# Design review: a minibinder for a Bacteroidota leucine-rich repeat domain-containing protein

Target sequence: MYIGSTEKERPDHFVVIESGDSATDILALMEEKQVFNLILDGKTCDANIFELPEFKEVLGNINIVYLSNFNIDKSEILYSLRKAIRLEIKKCAYKGKEPIDWTVFTRLEELFTPYSKRFVNLFTHPTLKTIFIEKFTEENYRFPENEILLTLSIEGSASCDWSTLTHFTKLEALYLSEIKSLTDISWLGDLNNLKDLDISLCKNIEAIIEVISKIKSLKYLHISQSGVIESLQSLASLTSLEELTIENKGKLMDKNISFLDKIPNLEYSIEIGSFGAGSDK

Starting binder: GYDFDYLRDFVEFVLENGIDDDIEDFLLENAERLFETADDLLFLKPSHKRSFKEFVEKQKEARENGNDDFDSKKLKRISKRLGRRFDEQDERR

Predicted structure:
Amino acid sequence: MYIGSTEKERPDHFVVIESGDSATDILALMEEKQVFNLILDGKTCDANIFELPEFKEVLGNINIVYLSNFNIDKSEILYSLRKAIRLEIKKCAYKGKEPIDWTVFTRLEELFTPYSKRFVNLFTHPTLKTIFIEKFTEENYRFPENEILLTLSIEGSASCDWSTLTHFTKLEALYLSEIKSLTDISWLGDLNNLKDLDISLCKNIEAIIEVISKIKSLKYLHISQSGVIESLQSLASLTSLEELTIENKGKLMDKNISFLDKIPNLEYSIEIGSFGAGSDK
Amino acid sequence: GYDFDYLRDFVEFVLENGIDDDIEDFLLENAERLFETADDLLFLKPSHKRSFKEFVEKQKEARENGNDDFDSKKLKRISKRLGRRFDEQDERR
């Protein structure tokens, strides 16, 4: 075991647990350094830690957990981490048949995870403000009412009633990636608090610039490989925009983008096929 | 030369100090290491991660084809986007 960091100069410090580490030594290190964040990597940490009684205090005394490279065979592996405020699950496989009820995580505010159809109460969780979901594979999904969620990222090819995302009435950031079923995005205009929009690899979106130009609250806009973009002129109305990035294939037919230089504080980068322009600053 | 283990340290250095030949060489030789640490430890927007990876791949291909012109302006813009994301994360800590 040792103290790790996510960055050199402004670190969140983490206790990195390895196979063979004693729970007593880990607890002593956590208390000595006042670090209650864990890195658990299945390449260097034995999965029996989640079930050993001596580790219950270690796993019960946490704020942030990075979990990677485990097979999650039963829901109790996750529930051992129920005290987490922020849980980031990467390179893990959900192998169990049991429901995973996210309301068991009573302090959870931020979650990054691959999706499982076994999830229950993910989008009705009372304290989750940030959800990043990979490989979202639901069919005919409808999002429930939620007045808590501020940031949502969905990557995957689910078939959903996407307009029900307007049920997330406090949403400030929406990141949508690799969603071939997404065609009508006119409902985006009903997200009245939306400031940060990122749409990538959503190839079948209709009228993307026309729709987005109506969202006056936007500060940050990123569009990558999504829809057909022939003119940017409608974006002139987005005077609160601070950052614009477009990275699309195809051909820009109306190449007049000088209006972007008139939007105060805007930094932009536009690449559409062979067309390219950007802020020099 | 330079030796950065973490994407954020690299980005902040670029924003503070600019881009010289040694920074260009470091990035093209070591980008995979920066992506691995970012993948494991950060909530990145999928588009930001993809944009950076595609930039590096394009610059490597250009250099292999004898083009020594490095697109420093694009790296700076990518770095500014990432830096804003890091600042957002700091506000939540």

Every structure and outcome here comes from computation, and none from measurement.

## Helix 4 and the binder's N-terminal half

In round 1, the K73H/K80F change is predicted to be neutral for binding against the template, the best design so far and initially the starting binder. Both mutations lie in helix 4. H73 grazes target D280 as the lysine does, while F80 trades a salt bridge with target E267 for packing against it, so that bridge seems dispensable. The template stays.

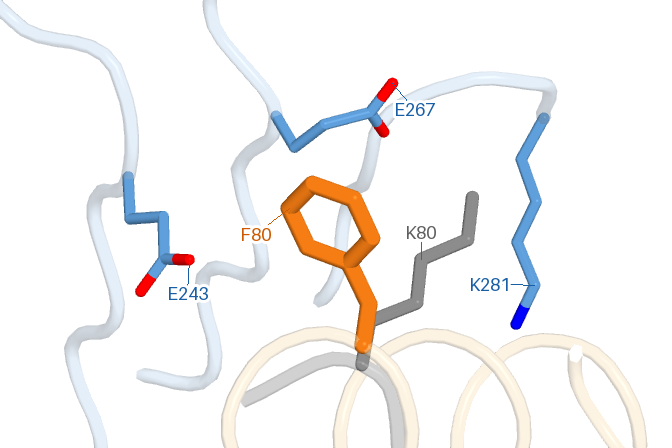
K80F with target E243, E267 and K281, showing the old side chain in gray, the new one in orange and target residues in blue. Only one of the repeated predictions is pictured each time, with dashes for its possible hydrogen bonds; the text goes by what most predictions agree on, which may be fewer bonds.

Round 2 examines R8L/A38S/L41K, and predicted binding is greatly diminished. In the template, R8 of helix 1 forms a salt bridge with target E7, A38 of helix 2 has no stable contact, and loop residue L41 skims target E88 and K90. The variant cannot be placed reliably, so the loss of R8's charge is only one possible cause.

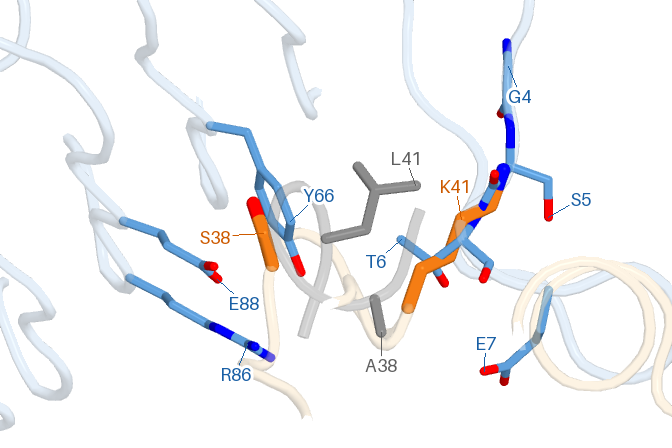
L41K and A38S, laid onto the template's pose, with target E7, Y66, R86 and E88.

In round 3's A38D/K80R variant, modelled recognition of the target is intact but no better. Binder position 38 still has no lasting contact, and R80 pairs with target D280 instead of E267. Binder R92 loses its salt bridge to target E110. Neither mutation is kept.

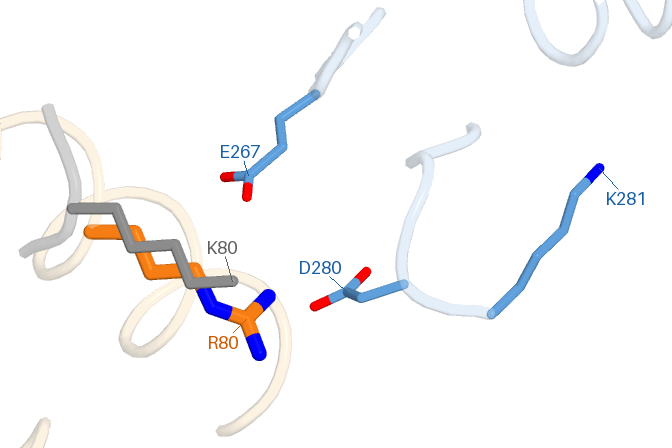
K80R with target E267, D280 and K281.

## Helix 4 and the target's C-terminal strands

With the template as the baseline, round 4's K74L/R85K sharply lowers predicted affinity. Binder K74 packs against target E271 and forms a salt bridge with it, whereas R85 only brushes target F132 and Y175. Leucine cannot replace that charge pair, which may explain the drop, but no dependable model of the complex emerges.

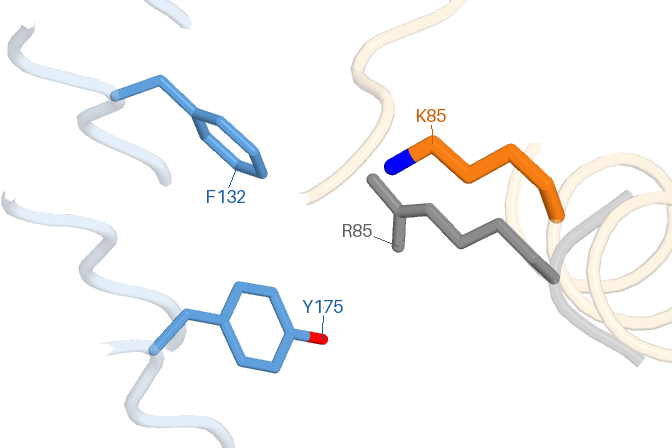
R85K with target F132 and Y175.

The K74N/K80L change in round 5 badly hurts predicted binding. The salt bridges to target E271 and E267 both disappear, and neither new side chain finds a steady partner. Since round 1 tolerates an uncharged position 80, and both variants lacking K74 fare poorly, K74 is the likelier requirement.

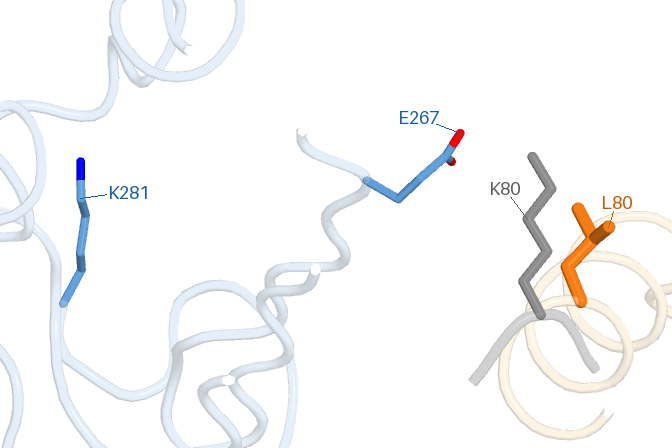
K80L with target E267 and K281.

## Helices 2 to 4 across the repeats

Round 6 tests D40E/R50W, which weakens computed binding severely. Binder D40, in helix 2, hardly reaches target Y66, while R50, in helix 3, hydrogen-bonds to target S200 and rests against L201. A rigid, bulky indole may fit poorly where a flexible arginine does, though the variant has no trustworthy placement to confirm this.

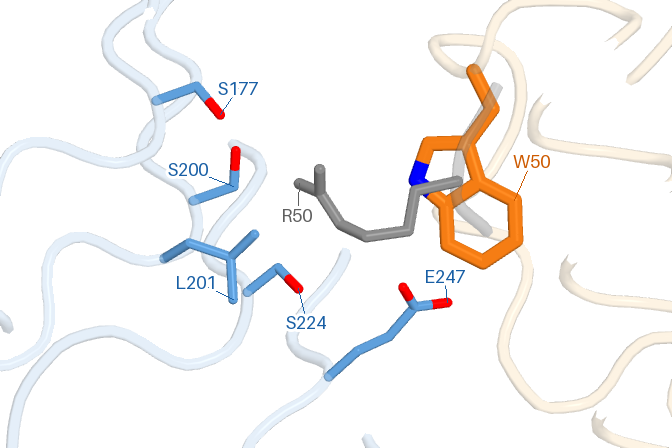
R50W, laid onto the template's pose, with target S200, L201 and S224.

In round 7's D40F/R84V/R93K variant, predicted recognition is much poorer. The template's R84 bridges target E243 and E267, and its terminal R93 pairs with target D12. Valine removes the charge facing the glutamates, while lysine preserves the terminal one. No reliable complex results, and the aromatic ring introduced at binder position 40 could also contribute.

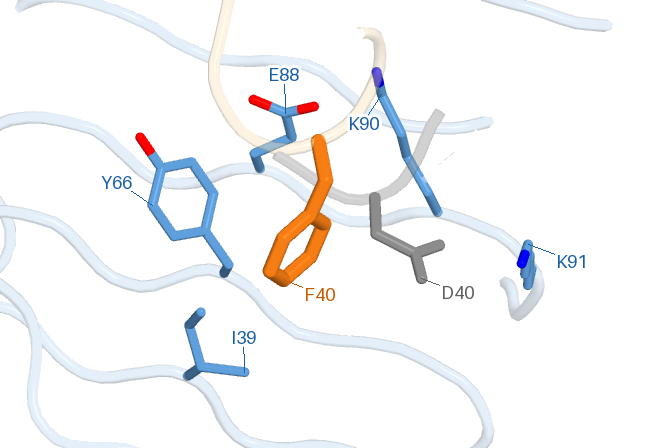
D40F with target I39, Y66, E88, K90 and K91.

## The target's N-terminal region and central strands

Against the template, still the starting binder, round 8's D9E/L42F/R77M keeps predicted affinity at baseline. In helix 1, E9 replaces a hydrogen bond to the backbone of target K8 with a salt bridge to that residue, but approaches the target's own E9. Loop residue F42 packs against target E88 and F112, where leucine makes only glancing contacts. Binder M77 gives up a hydrogen bond to target S269 and lies against E267 and Y268. Gains and losses may cancel, and nothing is carried forward.

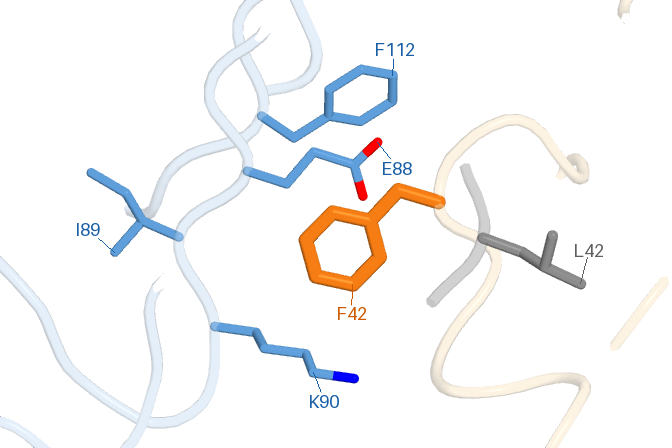
L42F with target E88, I89, K90 and F112.

The K73T/D90N change in round 9 is neutral for modelled binding and is set aside. Binder position 73 remains at the fringe of target D280. Near the end of helix 4, N90 loses a salt bridge with target R10 but also sheds a like-charge approach to target E7, plausibly an even trade.

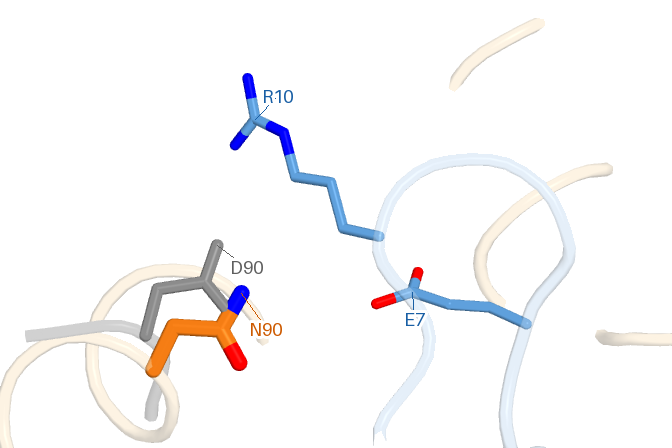
D90N with target E7 and R10.

Round 10 examines D40T/S51T/R81K, and predicted binding is essentially unaffected. Binder T40 stays peripheral, and T51 retains serine's hydrogen bond to target E247, as its hydroxyl allows. K81 hydrogen-bonds to target T245 but lacks arginine's salt bridge to E247. Binder K74 picks up that glutamate, perhaps compensating. The template is retained.

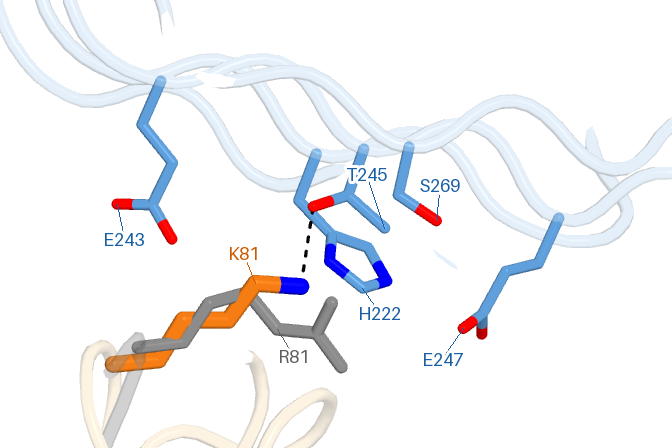
R81K with target H222, E243, T245 and E247.

## The basic face of helix 4

Relative to the template, round 11's K80I/R84F lowers expected affinity by a wide margin. Two hydrophobic side chains replace the cations that pair with target E243 and E267, and the variant's position on the target becomes uncertain. Together with round 7, this suggests that these glutamates need the positive charge of binder R84, although R84 is never mutated alone.

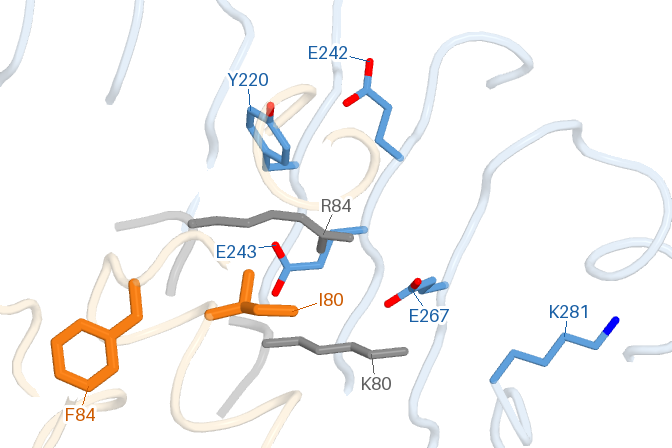
R84F and K80I, laid onto the template's pose, with target Y220, E243 and E267.

In round 12's L44I/R77K variant, computed recognition holds level, so the template stands. Loop residue I44 skims target F132 just as leucine does. Binder K77 exchanges the hydrogen bond to target S269 for a salt bridge with D280, and binder R92 switches from target E110 to E172. Position 77 thus appears to accept both lysine and methionine.

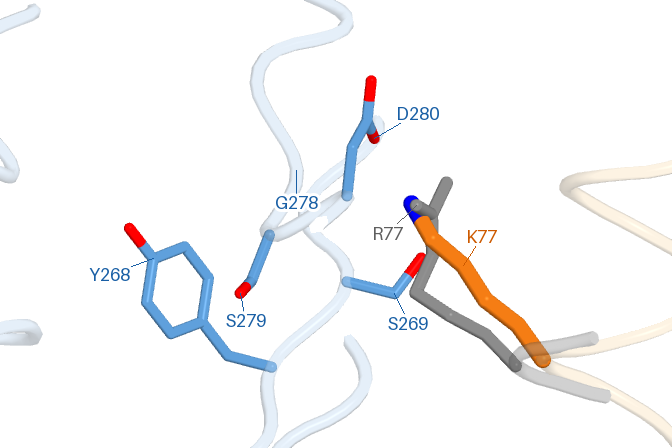
R77K with target Y268, S269 and D280.

The R85K/R93V change in round 13 makes little difference to predicted binding and is not adopted. Binder K85 gains a hydrogen bond to target Y175 and a salt bridge with D196, while V93 forfeits the bridge to target D12. The tolerance of both mutations here points further toward K74L as the cause in round 4, and away from R93K in round 7.

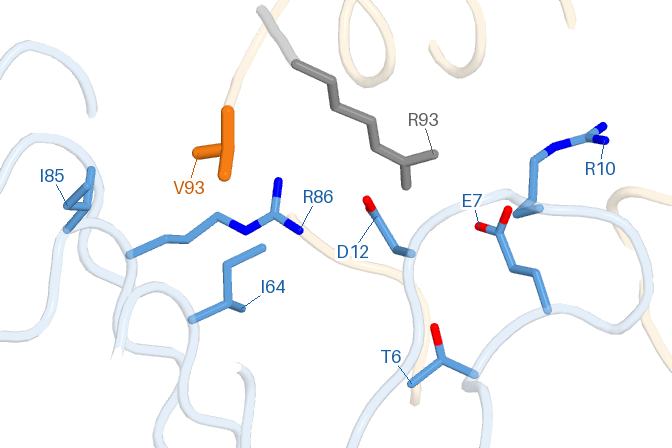
R93V with target D12, I64, I85 and R86.

## The end of helix 2

Round 14 tests D40Q/L41E, which leaves modelled binding about the same. Both binder positions go from marginal contact to backbone hydrogen bonds with target Y66. However, E41 sits near the like charge of target E7, and binder R92 loses its bridge to target E110, possibly offsetting the gain. The template is unchanged.

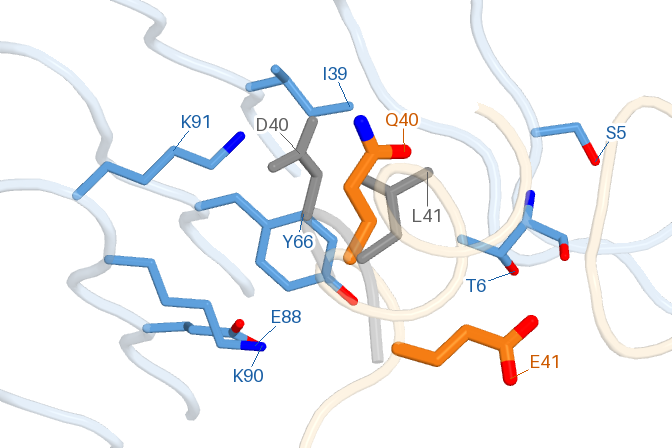
L41E and D40Q with target T6, Y66, E88 and K90.

## Helix 3 and the ends of helix 4

In round 15's H48Q/Q89Y variant, predicted recognition is better, and it becomes the template. In helix 3, position 48 merely shifts a faint contact from target H222 to D198. In helix 4, Q89 has no stable partner, but Y89 hydrogen-bonds to target D12 and R86 and packs against R86. A ring that can lie along arginine and present a hydroxyl is a plausible source of the gain. Yet Q48 may matter too: nearby, binder P46 gains packing with target S177, and S47 gains a backbone hydrogen bond to target D198.

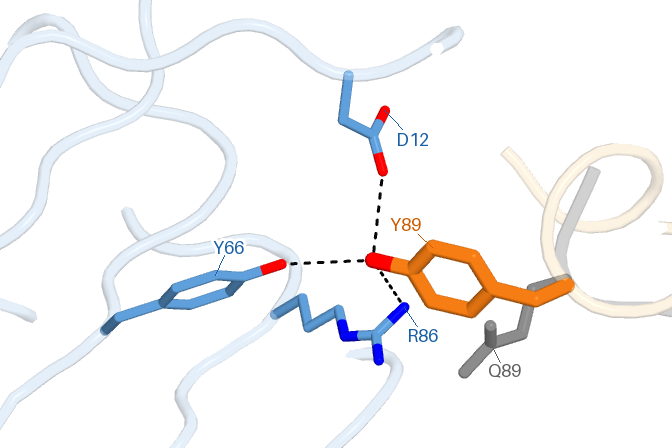
Q89Y with target D12, Y66 and R86.

With this new template as the baseline, round 16's E54R/N67D/K73E raises predicted affinity and is kept. In helix 3, E54 lies close to target E247, whereas R54 only brushes it, suggesting relief of repulsion rather than a new bond. Binder loop position 67 has no steady contact before or after, and E73 loses lysine's slight touch on target D280. Elsewhere, binder E12 gains a salt bridge with target R10, and R77 packs against target D280. The individual contributions cannot be separated.

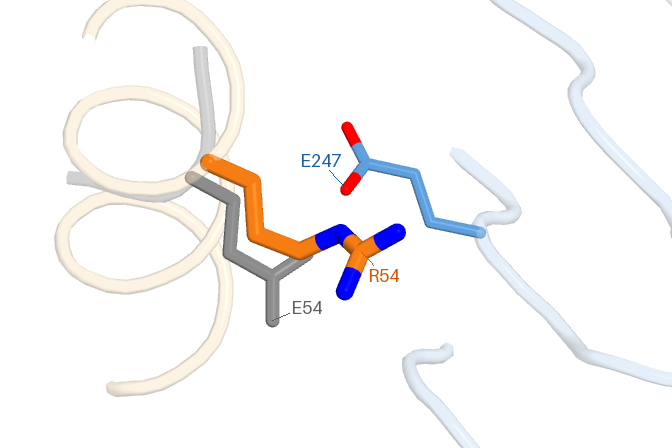
E54R with target E247.

## The whole interface

The best design carries H48Q/E54R/N67D/K73E/Q89Y and is predicted to bind far better than the starting binder.

Final binder: GYDFDYLRDFVEFVLENGIDDDIEDFLLENAERLFETADDLLFLKPSQKRSFKRFVEKQKEARENGDDDFDSEKLKRISKRLGRRFDEYDERR

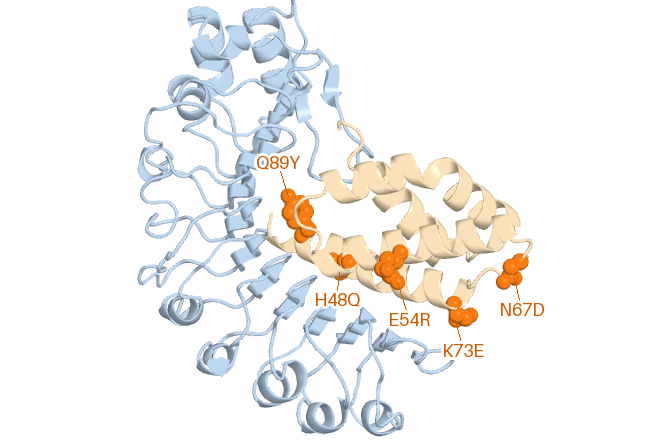
The final complex, with the target in pale blue, the binder in pale orange and side chains that differ from the start as orange spheres.

The predictions favor positive side chains on helix 4 facing the target's acidic strands, especially binder K74 against target E271 and R84 against target E243 and E267. They also favor keeping the polar centre, where binder K45, S47, R50 and S51 meet target D196, D198, S224 and E247, respectively, in the final model. Beside it, hydrophobic binder residues L42 and F43 cover target F112.

The predicted gains accompany a tyrosine at binder position 89, against target R86, and replacement of the acid at position 54, near target E247. Binder positions 73, 77, 80 and 93 appear more permissive. The changes to avoid are neutralizing K74 or R84 and, less certainly, introducing R8L or R50W. Because every round combines mutations, each of these preferences remains an inference.